User: The target is a bacterial SnoaL-like domain-containing protein, and the binder is a nanobody, with residues numbered sequentially along each chain.

Target: MPSHSRDLVQHAWKEFASHDADRIAAVFTEDAEWLAPPGNATALALDCPSHLIGRQAIARFLAEDFPRLFVRDVTVTFHGFHADGDRVVVEETMTATLADGKHYANDYCLVFHLRDGLIHRVREYLDTARGHHMIFGSTA

Starting nanobody: QLQLVESGGGLVQAGGSLRLSCTASGSISAMGWFRQGPGKEREFVAVISLSYGTTYYVDSVKGRFTISRDNAKNTLYLQMNSLKSEDTAVYYCAAAPRGQVSLSYWGKGTRVTVSS

Model: The structures and binding effects described here may be plausible, but all are computed rather than measured.

User: The first trial changes the binder's Ser49 to Leu. What happens?

Model: The mutation is predicted to impair binding. Neither the starting nanobody nor the mutant can be placed reliably on the target, so there are no contacts to explain the difference. The starting sequence remains the working design.

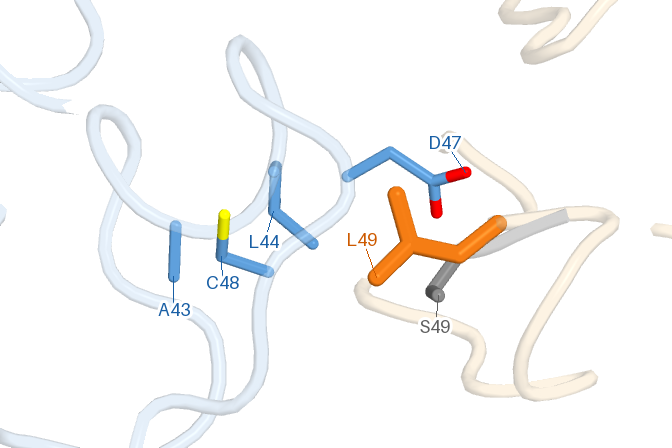
Ser49 to Leu, with the old side chain in gray, the new one in orange, and target residues Ala43, Leu44, Asp47 and Cys48 in blue. Here and below, any dashes link polar atoms that lie close in one sampled model; the text goes by what most predictions agree on, which may be fewer bonds.

User: What about Ser102 to Val?

Model: The calculation favors it, and it enters the working design. With serine, the nanobody has no well-defined position on the target; with valine it does, and the new side chain rests against the target's Asp100. The branched, nonpolar group may supply a packing surface that helps seat this binder loop.

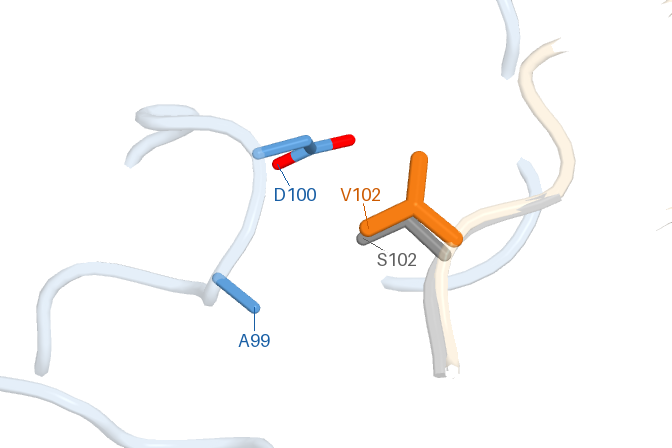
Ser102 to Val, shown with target residues Ala99 and Asp100.

User: How does Val47 to Asp in the binder fare?

Model: This mutant is expected to be a far weaker binder. Val47 lies against the target's Leu44 and Phe136, and with aspartate the complex no longer takes a dependable shape. Burying a charge against those hydrophobic side chains probably costs too much, since they cannot replace the water it gives up. Val47 stays.

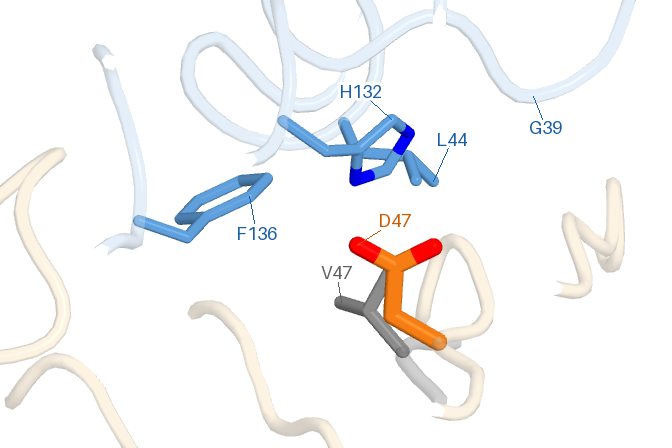
Val47 to Asp, shown with target residues Gly39, Leu44, His132 and Phe136.

User: And Leu50 to Val?

Model: The modelled interaction is essentially unchanged. Leucine only grazes the target's Asp47, and valine does the same, so shortening this hydrophobic side chain appears to sacrifice little. The working design keeps Leu50.

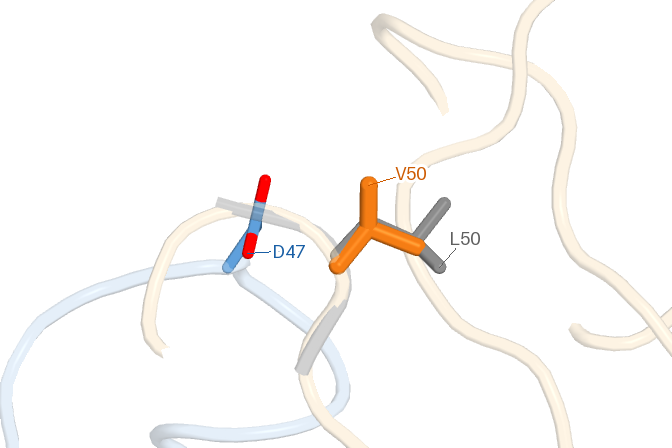
Leu50 to Val, shown with the target's Asp47.

User: What does Ser29 to Gly do?

Model: It is predicted to improve binding and is carried forward. Serine brushes the target's Asp47, while glycine makes no lasting contact, and the hydrogen bond from the binder's Ser49 to that aspartate also disappears. These losses do not explain the gain. Glycine allows backbone shapes that other residues resist, which might suit this loop, but that is conjecture.

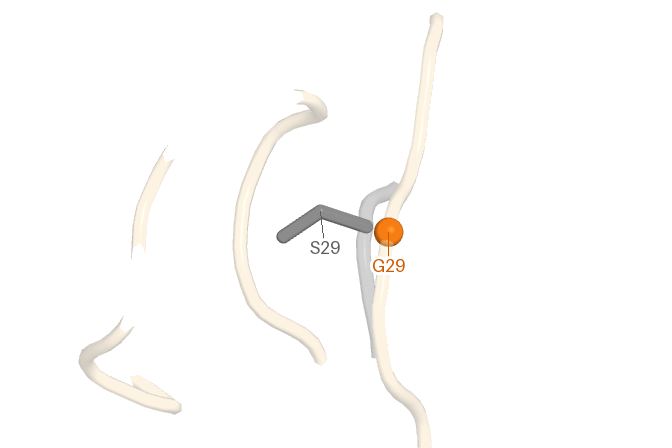
Ser29 to Gly, with no target residue near enough to be drawn.

User: What comes of Val101 to Ala?

Model: The modelled interaction gets weaker, so Val101 is retained. Valine nestles among the target's Ala45, Leu46, Arg68 and Leu69, whereas alanine reaches only Leu46 and Leu69. The binder's Tyr56 picks up contact with the target's Leu44, but that apparently cannot make up for a less well filled patch.

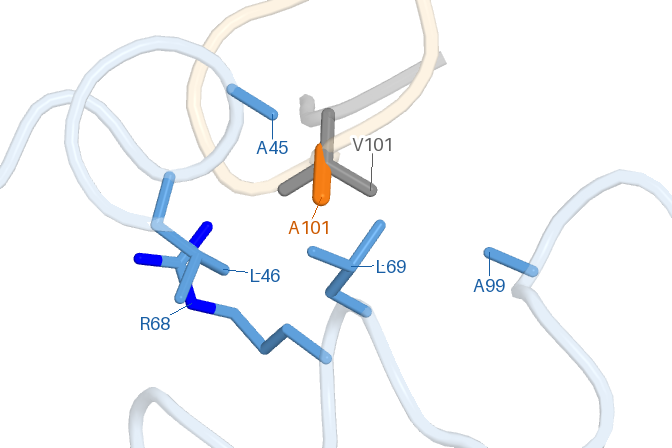
Val101 to Ala, shown with target residues Ala45, Leu46, Arg68, Leu69 and Ala99.

User: How about Ser51 to Arg?

Model: The calculation has no clear preference. Serine hydrogen-bonds to the target's Asp47 through both its backbone and its side chain. Arginine keeps only the backbone bond and forms no salt bridge, while the binder's Ser49 regains its bond to that aspartate. The loss and gain may roughly cancel, and Ser51 stays.

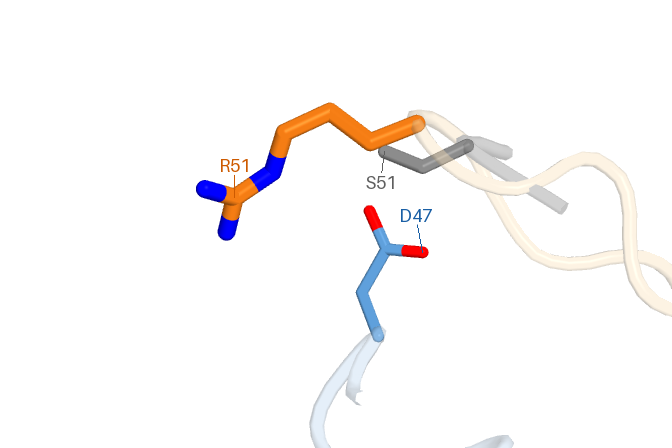
Ser51 to Arg, shown with the target's Asp47.

User: Back at position 101, what is the effect of Val101 to Asp?

Model: It is strongly disfavored by the calculation and is dropped. Valine's contacts with the target's Ala45, Leu46, Arg68 and Leu69 give way to a complex with no reliable arrangement. Although Arg68 might look like a partner for an acid, this result and the alanine trial together suggest that the patch prefers nonpolar bulk.

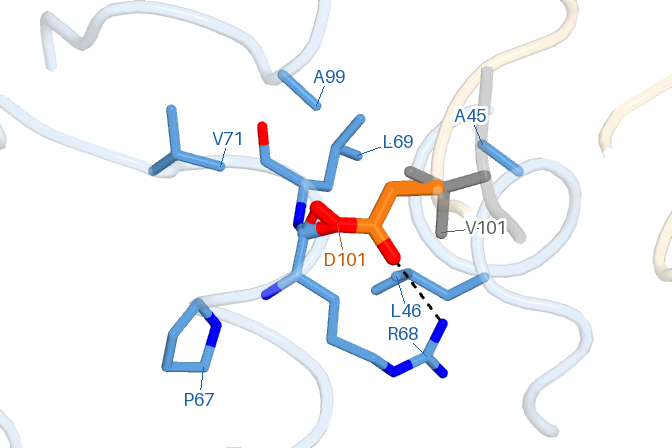
Val101 to Asp, shown with target residues including Ala45, Leu46, Arg68 and Leu69.

User: What happens with Leu50 to Arg?

Model: The mutant is expected to be a stronger binder and becomes the working design. By this stage Leu50 makes a backbone hydrogen bond to the target's Asp47, and arginine preserves it, so direct contacts do not account for the gain. A positive charge near that acid could help at longer range, though no salt bridge appears.

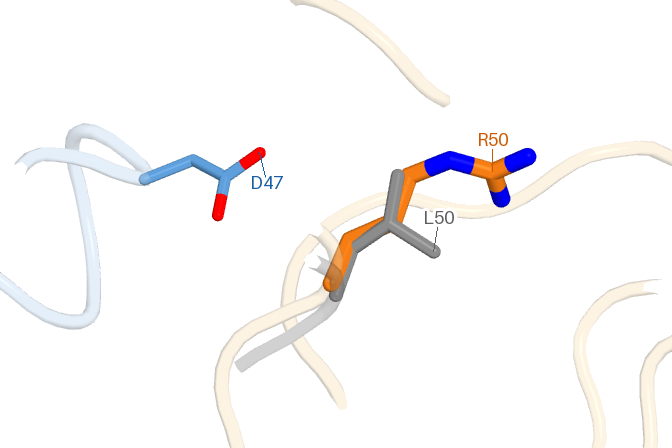
Leu50 to Arg, shown with the target's Asp47.

User: And Ser49 to Thr?

Model: This is predicted to impair binding severely, so Ser49 remains. Serine makes only glancing contact with the target's Leu44 and Asp47, yet with threonine the nanobody's placement becomes uncertain. The contacts offer no clear reason. Perhaps there is little room for a branch so close to the backbone, even one as small as a methyl group.

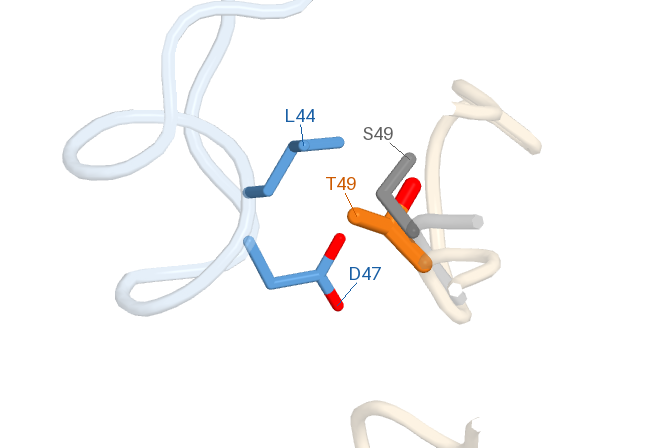
Ser49 to Thr, shown with target residues Leu44 and Asp47.

User: What about Ser49 to Asp?

Model: The calculation disfavors it, and serine is kept. Where serine just skims the target's Leu44 and Asp47, aspartate presses against Leu44 but brings its negative charge close to Asp47. Repulsion probably outweighs the added packing. Since the uncharged leucine and threonine also lose to serine, size may matter here as well.

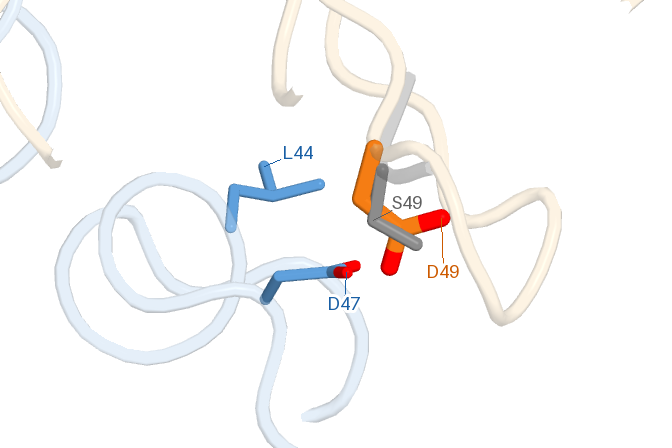
Ser49 to Asp, shown with target residues Leu44 and Asp47.

User: How does Arg50 to Asn compare with the working design?

Model: The modelled interaction weakens, so Arg50 stays. Both residues make the backbone hydrogen bond to the target's Asp47, which leaves the side chain as the likely difference. Valine matches leucine here, while arginine beats both leucine and asparagine, a pattern consistent with a benefit from positive charge rather than polarity alone.

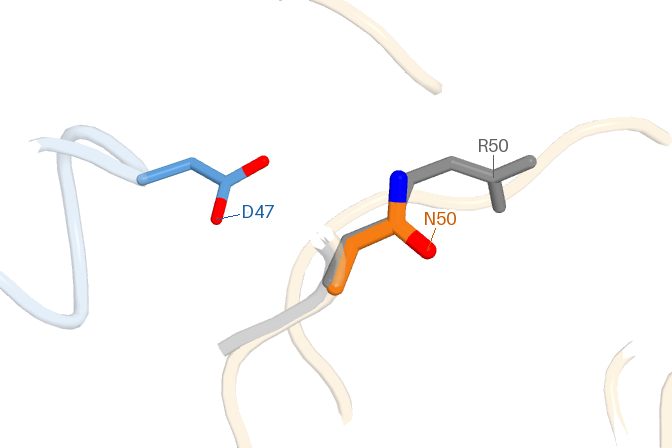
Arg50 to Asn, shown with the target's Asp47.

User: What does Val102 to Asp do?

Model: The result is expected to be a much weaker binder. Val102 now sits against the target's Ala99 and Asp100. Aspartate still touches Asp100 but loses Ala99, and it sets one negative charge beside another. That repulsion is a likely cause, and the working design keeps valine.

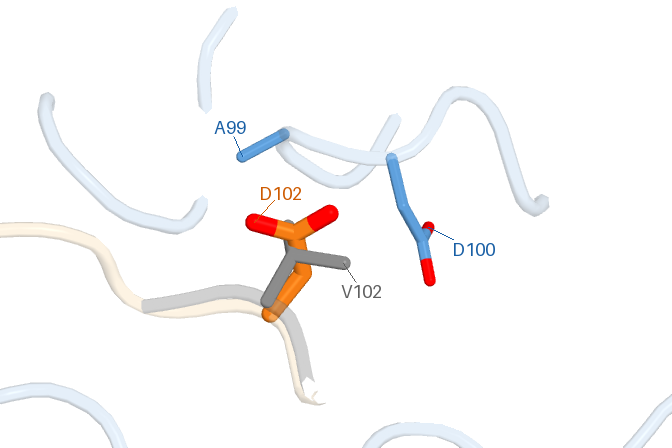
Val102 to Asp, shown with target residues Ala99 and Asp100.

User: What is the outcome for Ala30 to Thr?

Model: The modelled interaction gets stronger, and Thr30 is adopted. Alanine hardly reaches the target's Leu44. Threonine hydrogen-bonds to the backbone of that leucine and packs against both it and the target's Phe136. Its hydroxyl and methyl groups seem well matched to a spot where a polar backbone runs beside hydrophobic side chains.

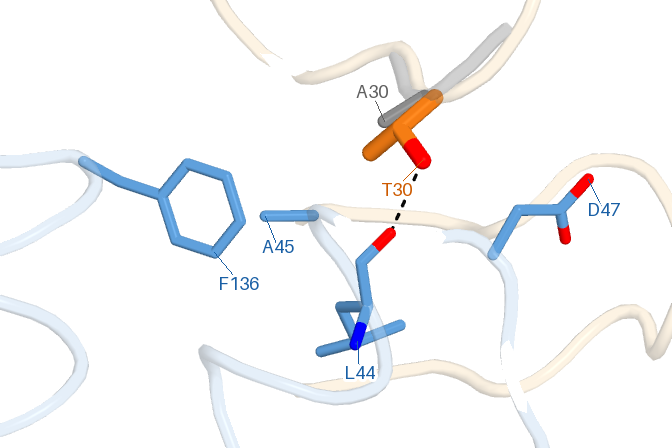
Ala30 to Thr, shown with target residues Leu44, Ala45, Asp47 and Phe136.

User: And then Thr30 to Ser?

Model: That mutation is predicted to impair binding. Serine keeps the hydrogen bond to the backbone of the target's Leu44 but loses the packing against Leu44 and Phe136. Because serine is threonine without the methyl, the comparison suggests that this group contributes something the hydrogen bond alone cannot. Thr30 stays.

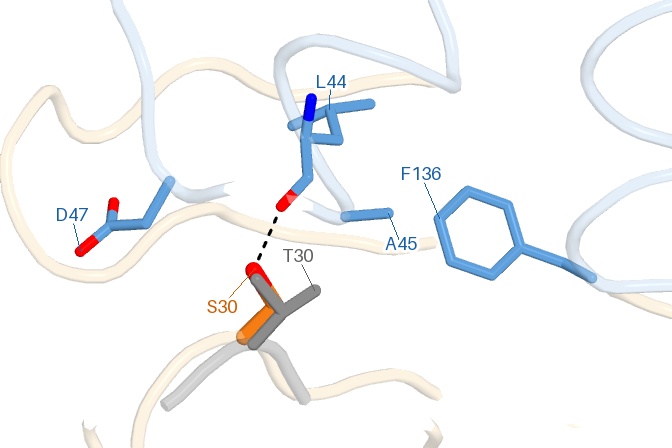
Thr30 to Ser, shown with target residues Leu44, Ala45, Asp47 and Phe136.

User: How does Ala96 to Ile turn out?

Model: It is favored by the calculation and joins the working design. Alanine has no consistent contact with the target, whereas the longer isoleucine reaches the target's Ala45. Elsewhere, the binder's Tyr56 settles against the target's Gly39 and Thr128 and hydrogen-bonds to Thr128. Meanwhile, binder Val47 loses touch with target Phe136, and binder Val101 with target Ala45. The gain may therefore reflect a shift across the interface as well as the new hydrophobic contact.

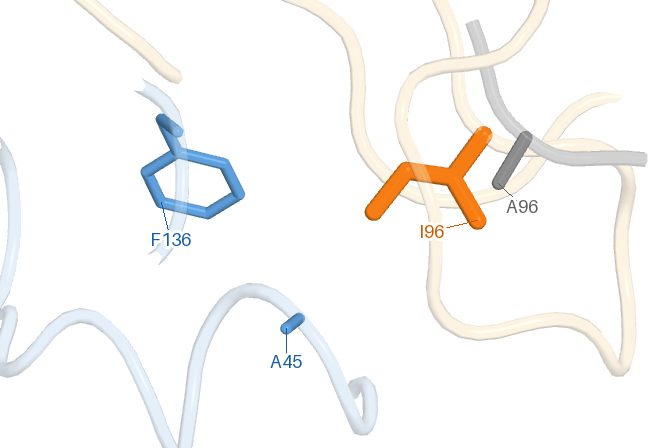
Ala96 to Ile, shown with target residues Ala45 and Phe136.

User: What about the binder's Gln100 to Gly?

Model: Predicted binding stays about the same. Glutamine and glycine both make only faint contact with the target's Ala45 and Arg68, so the side chain seems to contribute little. The working design retains Gln100.

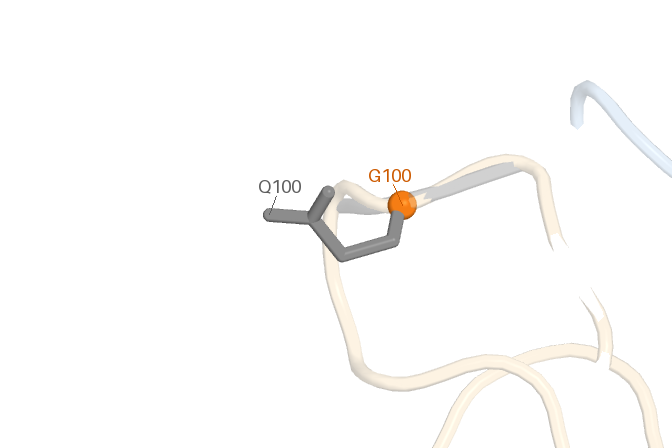
Gln100 to Gly, with no target residue close enough to be shown.

User: Which design is best overall?

Model: It is the working design carrying Ser29 to Gly, Ala30 to Thr, Leu50 to Arg, Ala96 to Ile and Ser102 to Val. It is expected to be a far stronger binder than the starting nanobody, and its interface is predicted with confidence.

Final nanobody: QLQLVESGGGLVQAGGSLRLSCTASGSIGTMGWFRQGPGKEREFVAVISRSYGTTYYVDSVKGRFTISRDNAKNTLYLQMNSLKSEDTAVYYCAAIPRGQVVLSYWGKGTRVTVSS

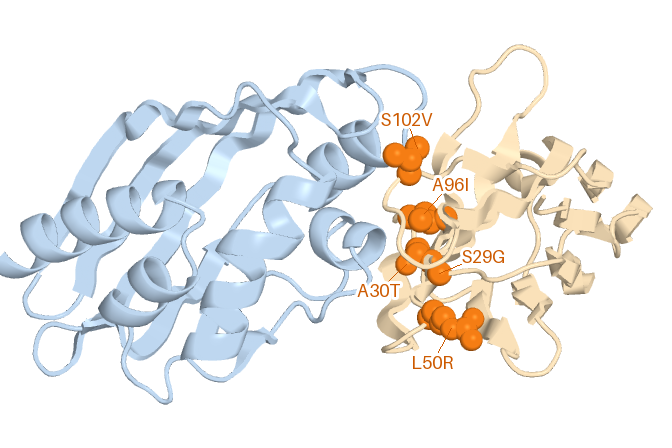
The whole final complex, with the target in pale blue, the binder in pale orange, and side chains that differ from the start as orange spheres.

User: So what does this target want from a binder?

Model: The predictions favor hydrophobic packing around the target's Leu44, Ala45, Leu46, Leu69 and Phe136. Branched, nonpolar binder residues supply much of it: Val47 on Leu44, Ile96 on Ala45, and Val101 among Leu46, Arg68 and Leu69. The binder's Val102 extends the packing to the target's Ala99 and Asp100. At binder position 30, threonine is preferred, apparently for combining packing with a hydrogen bond to the target's backbone.

Near the target's Asp47, the calculations favor a small serine at binder position 49 and a positive arginine at 50, while 51 accepts serine or arginine, both keeping a backbone hydrogen bond. Glycine is preferred to serine at 29, for unclear reasons.

Other binder residues contribute to the modelled interface, though no trial tests them. Phe34 and Leu103 meet the target's Phe136, Tyr52 lies along its Asp47, Cys48 and Pro49, and Thr54 touches its Leu44. Tyr56 packs against the target's Gly39, Thr128 and His132 and hydrogen-bonds to Thr128, while the Gly99 backbone bonds to the target's Arg68.

The predictions argue against aspartate at binder positions 47, 49, 101 and 102, where it would face hydrophobic surface or another acid. They also disfavor enlarging Ser49 or trimming Thr30 or Val101.